Researcher: A methionine at the end of a helix marks this site on a Xenorhabdus phage integrase N-terminal SAM-like domain-containing protein.

The target is: MSRGKNNMLHTAEAHSWEALLEEYFFSHILRPDTEWSYRKVTRGFIRFMGEAASPAQITHRDVLRWRRHLLVEKKQSSHTWNNKVAHLRAIFNFGMAQKLLPHTDNPFNHAVVKKEKKKKKILSQ

The starting nanobody is: QVQLVESGGGLVQVGGSLRLSCVVSGSTFSDSGMGWYRQAPGKRREMVADITYDDRTAYAGSVKGRFTISRDNAKKTSYLQMNNVKPEDTGVYYCRLFGLDEYWGQGTQVTVSS

Structure prediction before any mutation:
């Protein structure tokens, strides 16, 4: 029972962010600025998670930790955060549909922050 | 203030073993990832191993199967077990704390001799 028989999951191509992104961009005709934005958002998430967090291993808790970091520590706006979520949710939906990712539920689902409506006091005031 | 202190470096024979430690002080450790990087003279610093806050691991291809990263949250310590070392493993080894904040240690020298 050696490592070699089950090590196909150890190849960078099977679990790599680069492979996932290249498949996504091959399958979608995007403007260059849009592709750059997707790459930039993904790079930011990888920097937060470290190299041990392959795309196949990402959990919803990982996404919520990133949200706390960006909104609480970095003070990013909810709009900026929601755009980052939208980018990664699209990539993960694609990866799941193409069976490149093992998830049964997209970890980026339910991660957006509702934009609070402007504070509306009781209007009878 | 957050500090990372590496220890366990030194001289090791080809084929031998060495265990590096990185003790973290002054931080909330449990939500951070840990990593080990190395730099040989004249080369860029390269990733050796990473471990997430919840024990997911990744290794550079050159060390896979020979090195093992681990962590002990109670001791706020990351370990790099280096087995079957090779001359190309020679370099300065740095620990890294990342996630909510990013910090680096000062480095510890590992020298592999025949």
């Amino acid at each position: 029972m050696s490592r070699g028989k089950n090590n196909m999951l150890h190849t960078a191509e099977a679990h790599s962010w680069e492979a996932l992104l290249e498949e996504y961009f091959f399958s979608h005709i995007l403007r260059p600025d849009t592709e750059w934005s997707y790459r930039k958002v993904t790079r930011g998430f990888i920097r937060f998670m470290g190299e041990a967090a392959s795309p196949a291993q990402i959990t919803h808790r990982d996404v919520l930790r990133w949200r706390r970091h960006l909104l609480v520590e970095k003070k990013q706006s909810s709009h900026t955060w929601n755009n980052k979520v939208a980018h990664l949710r699209a990539i993960f939906n694609f990866g799941m549909a193409q069976k490149l990712l093992p998830h049964t539920d997209n970890p980026f689902n339910h991660a957006v922050v509702k934009k609070e409506k402007k504070k509306k006091k009781i209007l009878s005031q | 203030q957050v500090q990372l202190v590496e220890s366990g470096g030194g001289l090791v024979q080809v084929g031998g073993s060495l265990r590096l430690s990185c003790v973290v002080s002054g931080s909330t450790f449990s939500d951070s990832g840990m990593g080990w990087y190395r730099q040989a003279p004249g080369k860029r610093r390269e990733m050796v191993a990473d471990i997430t806050y919840d024990d997911r691991t990744a290794y550079a291809g050159s060390v896979k199967g020979r090195f093992t990263i681990s962590r002990d949250n109670a001791k706020k310590t990351s370990y790099l077990q280096m087995n079957n070392v090779k001359p190309e493993d020679t370099g300065v080894y740095y620990c890294r704390l990342f996630g909510l904040d990013e910090y680096w240690g000062q480095g510890t020298q590992v020298t592999v001799s025949s």

Modeller: All structures and binding outcomes here come from computation, not measurement. Numbering is sequential along each chain.

Researcher: Take Y to W at position 53 and E to D at position 102. In CDR2, Y53 hydrogen-bonds to target D62 and rests against target R65; CDR3's E102 has no steady contact. Is this mutant weaker?

Modeller: Yes, it is predicted weaker. W53 keeps the packing but loses the hydrogen bond, and D102 grazes target R47. Binder G99 gains a backbone hydrogen bond to target H69. Neither change can be blamed alone.

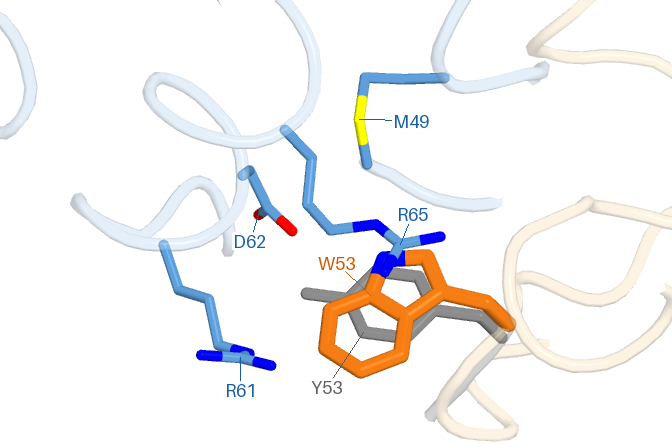
Y to W at position 53, old side chain gray and new orange, with target D62 and R65 in blue. Throughout, dashed lines are the polar contacts of just the one model drawn; the text goes by what most predictions agree on, which may be fewer bonds.

Researcher: Would Y to W at position 53 bind less well alongside L to G at position 100? CDR3's L100 brushes target F48, H69 and E73.

Modeller: No, it is predicted to bind better, and becomes the incumbent. W53 lies against target R65, and G100 skims target F48 and H69. Since the previous mutant shares W53, the difference lies in CDR3, where glycine may let the loop settle.

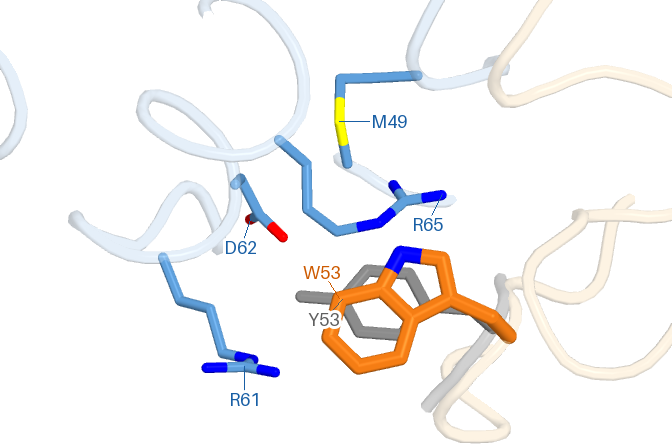
Y to W at position 53, near target D62 and R65.

Researcher: Are F to L at position 98 and G to R at position 99 beneficial? In CDR3, F98 covers target M49 and G50, while G99 hydrogen-bonds to target F48, backbone to backbone.

Modeller: No, they are predicted to be detrimental. L98 makes only glancing contact, while R99 meets target H69 and salt-bridges to target E73. Binder D101 switches from target K74 to R47. The new pairings may not repay the lost packing and backbone bond.

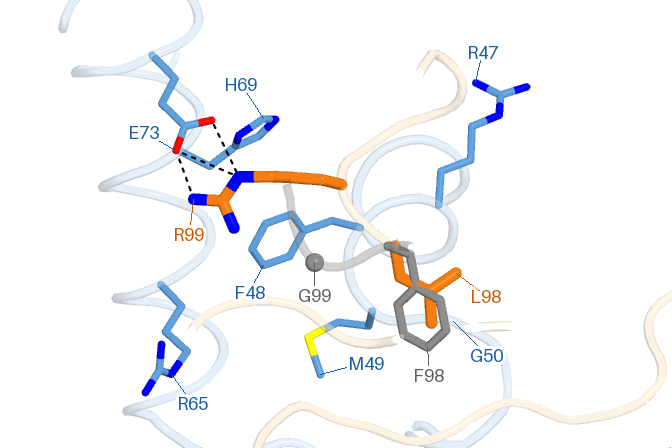
F to L at position 98 and G to R at position 99, near target M49, H69 and E73.

Researcher: Suppose we introduce D to L at position 54 and D to F at position 101. CDR2's D54 sits near the like-charged target D62; CDR3's D101 salt-bridges to target K74.

Modeller: Binding is expected to weaken. L54 has no steady partner, and F101 lies against target H69, E73 and K74. Losing the salt bridge may outweigh any relief from repulsion.

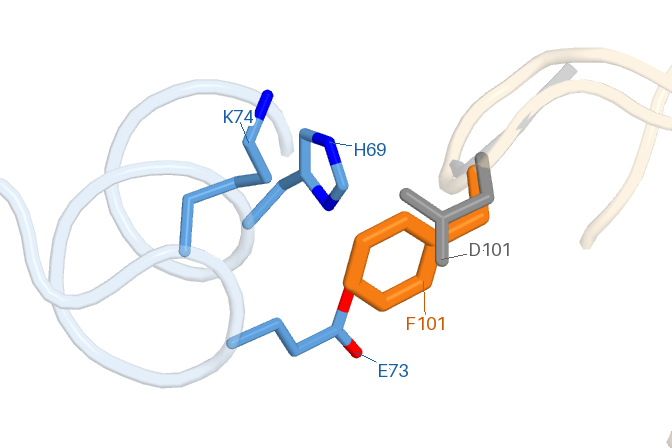
D to F at position 101, near target H69, E73 and K74.

Researcher: Judge A to G at position 58 with G to L at position 100. CDR2's A58 rests on target A52; G100 skims target F48 and H69. Does binding drop?

Modeller: Yes, predicted binding drops sharply. G58 hardly reaches target A52, L100 presses on target H69, and binder G99 and R96 lose their bonds to the target backbone. Leucine may displace CDR3.

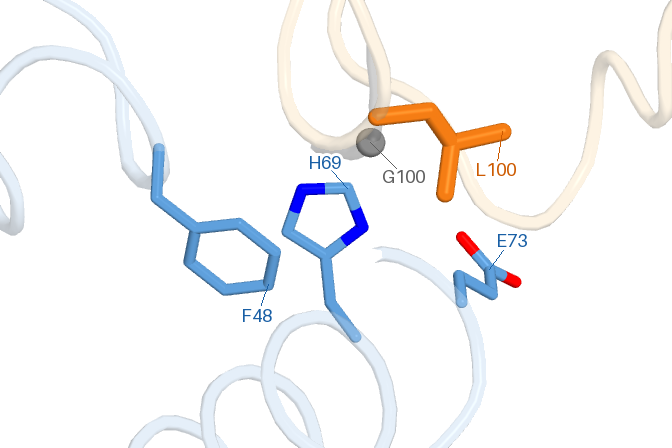
G to L at position 100, near target F48, H69 and E73.

Researcher: Up, down or flat for W to F at position 53 and T to E at position 57? W53 leans on target R65; CDR2's T57 grazes target A52.

Modeller: Down, in the prediction. Both new residues keep those contacts, which leaves the decline unexplained.

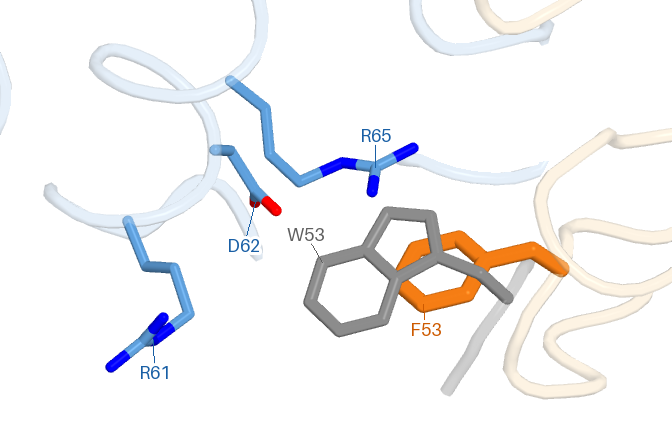
W to F at position 53, near target R61, D62 and R65.

Researcher: Do T to N at position 52 and D to L at position 101 weaken binding? CDR2's T52 brushes target M49 and A52; D101 pairs with target K74.

Modeller: Yes, this is a weaker predicted binder. N52 grazes target M49, and L101 grazes target H69 and E73. Binder E102 gains a salt bridge to target R47, apparently too little to replace the lost one.

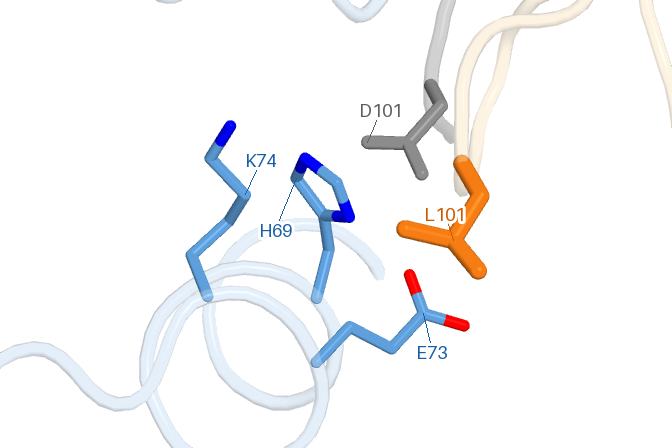
D to L at position 101, near target H69, E73 and K74.

Researcher: Would W to I at position 53 with G to A at position 99 bind less well than the incumbent? The old residues contact target R65 and F48, respectively.

Modeller: Yes, far less well by prediction. No reliable binding arrangement emerges, so contacts cannot explain it. Position 99 may need a backbone shape that favors glycine.

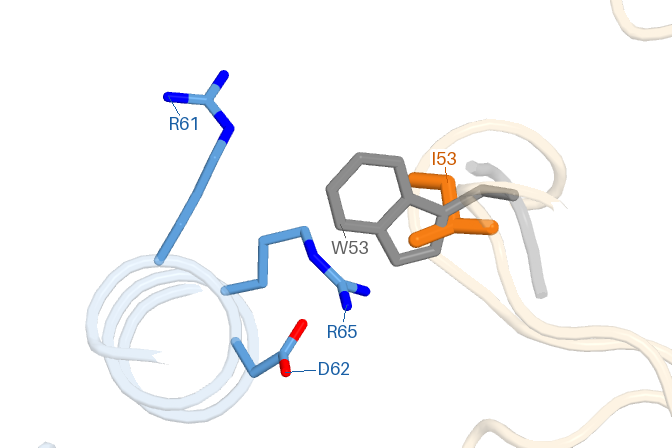
W to I at position 53, near target R61, D62 and R65.

Researcher: Can D to Y at position 31 with I to L at position 51 count as beneficial? In CDR1, D31's backbone hydrogen-bonds to target R65; CDR2's I51 brushes target A52.

Modeller: No, the computed effect is detrimental. Y31 keeps the backbone bond, and L51 has no steady contact. These small differences offer no clear cause.

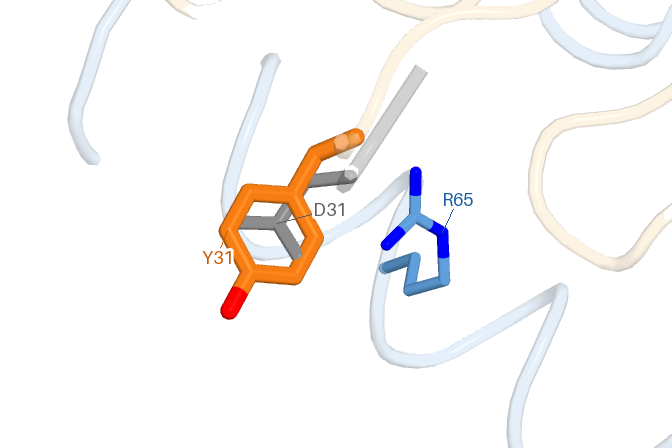
D to Y at position 31, near target R65.

Researcher: What happens with D to N at position 50 and R to M at position 56? These CDR2 residues hydrogen-bond to the backbones of target E51 and Q57, respectively, and R56 salt-bridges to target D62.

Modeller: Predicted binding weakens greatly, and the nanobody cannot be placed reliably. Methionine cannot form that salt bridge, a plausible cause, though N50 may contribute.

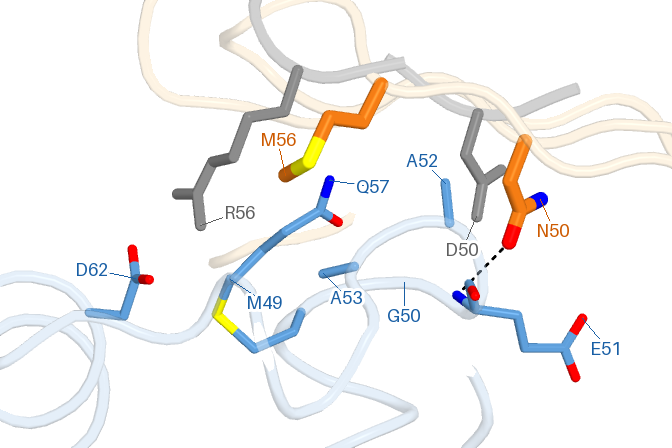
D to N at position 50 and R to M at position 56, near target E51, Q57 and D62.

Researcher: Judge F to W at position 98 with E to V at position 102. F98 covers target M49 and G50; E102 grazes target R47. Does binding drop?

Modeller: Yes, steeply in the model. W98 keeps the packing and V102 has no steady contact. Binder D50 trades the backbone of target E51 for that of A52, and binder R96 loses its bond to target R47. The larger ring may shift its neighbors.

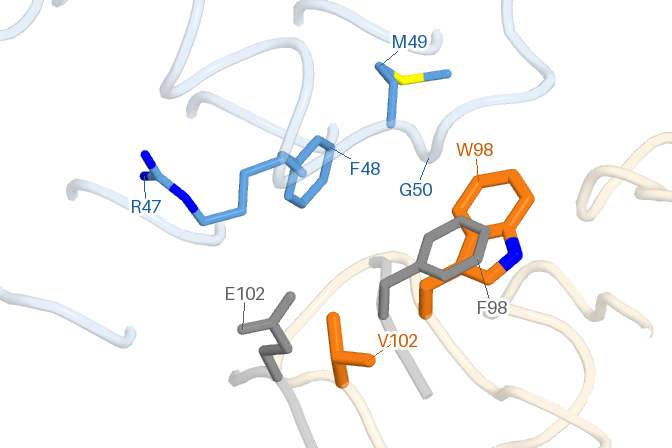
F to W at position 98 and E to V at position 102, near target R47, M49 and G50.

Researcher: Up, down or flat for W to Q at position 53 and F to M at position 98? W53 lies on target R65, and F98 on target M49 and G50.

Modeller: Far down, as computed. Q53 only brushes target D62 and R65, while M98 retains packing with target G50 alone. Flexible chains probably cover these surfaces less well than rings.

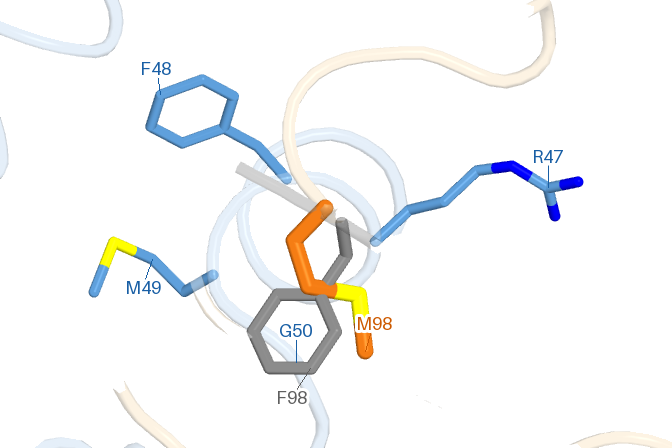
F to M at position 98, near target M49 and G50.

Researcher: Do T to N at position 28 and M to V at position 34 make a weaker binder? Neither CDR1 residue steadily touches the target.

Modeller: Not weaker; it is predicted stronger, and becomes the incumbent. Neither new residue makes steady contact either, so any explanation, such as altered loop shape, is conjecture.

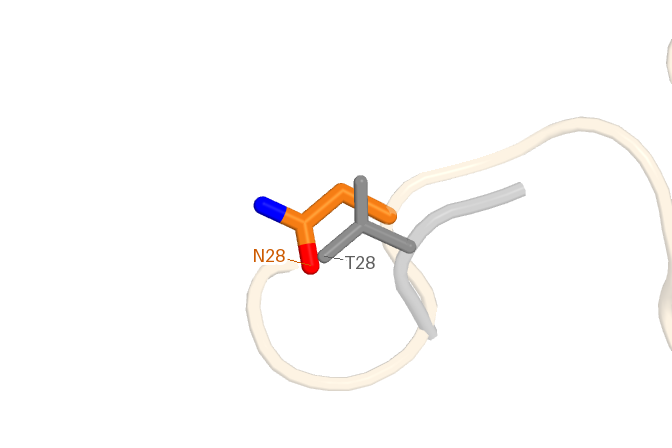
T to N at position 28, with no target residue close enough to draw.

Researcher: Would W to F at position 53 with G to L at position 100 bind less well? W53 now rests on target M49 and R65; G100 skims target F48 and H69.

Modeller: Yes, much less well in the prediction. F53 keeps only target R65. L100's backbone hydrogen-bonds to target H69, but binder G99 loses its bond to target F48, again suggesting that leucine distorts the loop.

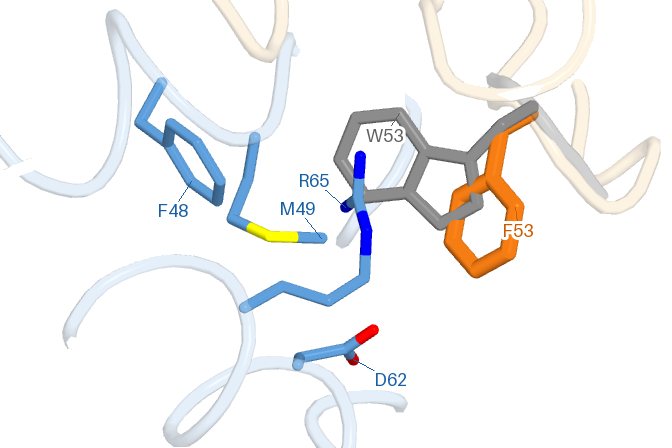
W to F at position 53, near target M49 and R65.

Researcher: Are R to N at position 56 and D to Q at position 101 beneficial? The old residues salt-bridge to target D62 and K74, respectively.

Modeller: No, they are predicted to be highly detrimental. N56 hydrogen-bonds to target Q57, and Q101's backbone to target E73. The nanobody shifts, and its D31 and W53 lose their hold on target R65. The charge pairs probably anchor its orientation.

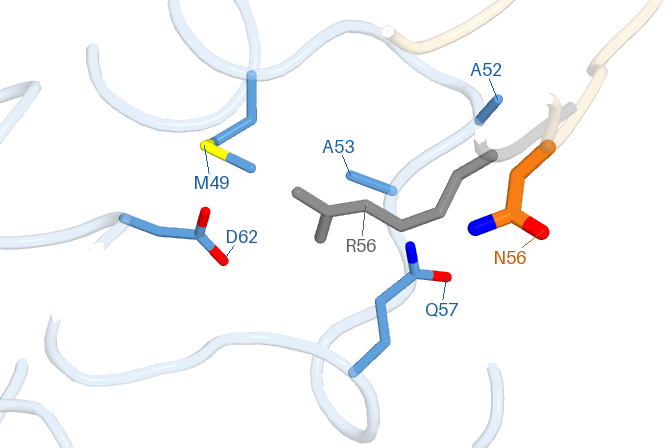
R to N at position 56, near target Q57 and D62.

Researcher: Suppose this incumbent takes F to W at position 98 and E to V at position 102. F98 still covers target M49 and G50, and E102 now salt-bridges to target R47.

Modeller: Binding is again expected to weaken greatly. W98 adds packing against target F48, but V102 forfeits the salt bridge. Ring size, lost charge or both could be responsible.

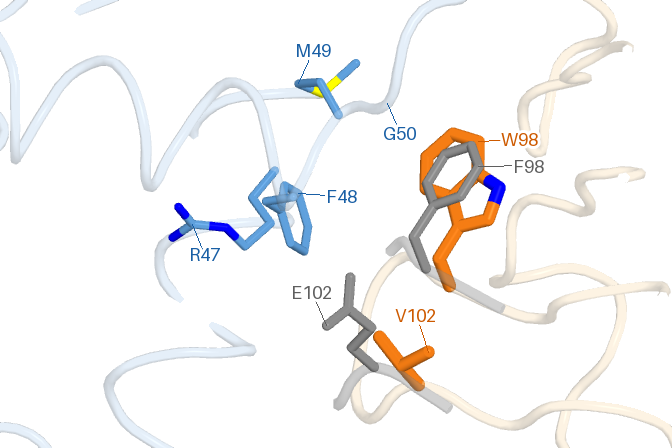
F to W at position 98 and E to V at position 102, near target R47, F48 and M49.

Researcher: Judge T to K at position 52 with G to D at position 99. T52 brushes target M49 and A52; G99 bonds to the backbone of target F48. Does binding drop?

Modeller: Yes, modelled binding drops heavily. K52 lies against target M49, D99 merely grazes target F48 and H69, and binder M47 and D50 lose target E51. The added bulk may disrupt the close fit to the target backbone.

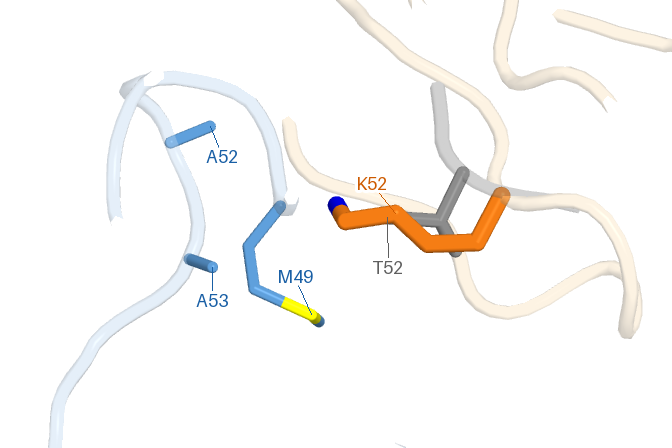
T to K at position 52, near target M49, A52 and A53.

Researcher: Which design is best overall?

Modeller: The incumbent, with T to N at position 28, M to V at position 34, Y to W at position 53 and L to G at position 100. It is predicted to bind far better than the start, with a confidently modelled interface.

Its sequence is: QVQLVESGGGLVQVGGSLRLSCVVSGSNFSDSGVGWYRQAPGKRREMVADITWDDRTAYAGSVKGRFTISRDNAKKTSYLQMNNVKPEDTGVYYCRLFGGDEYWGQGTQVTVSS

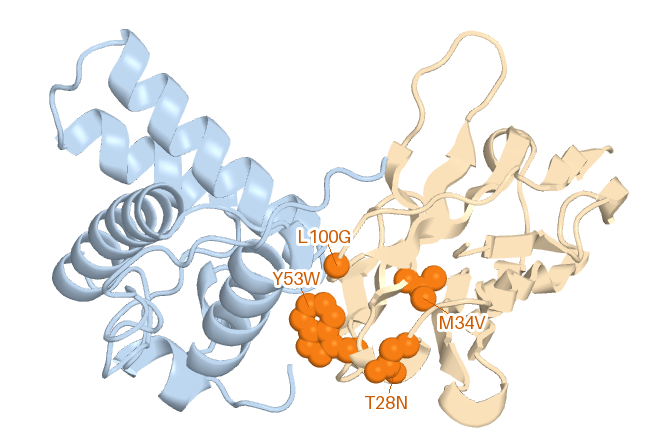
The final complex, target pale blue and binder pale orange, with changed side chains as orange spheres.

Researcher: What does this target want from a binder?

Modeller: The predictions favor two aromatic residues around target M49: binder W53, which also meets target R65, and binder F98, which also covers target G50. Around them, binder R56, D101 and E102 complement the charges of target D62, K74 and R47. Binder D50, R96 and G99 hydrogen-bond to the backbone of target E51, R47 and F48. Glycine is preferred at binder positions 99 and 100, and N28 with V34 helps without steady contact.

Because the changes come in pairs, individual preferences remain inferences. Still, the predictions argue against enlarging those glycines, neutralizing the salt bridges, or replacing either ring, even when the substitute adds contacts.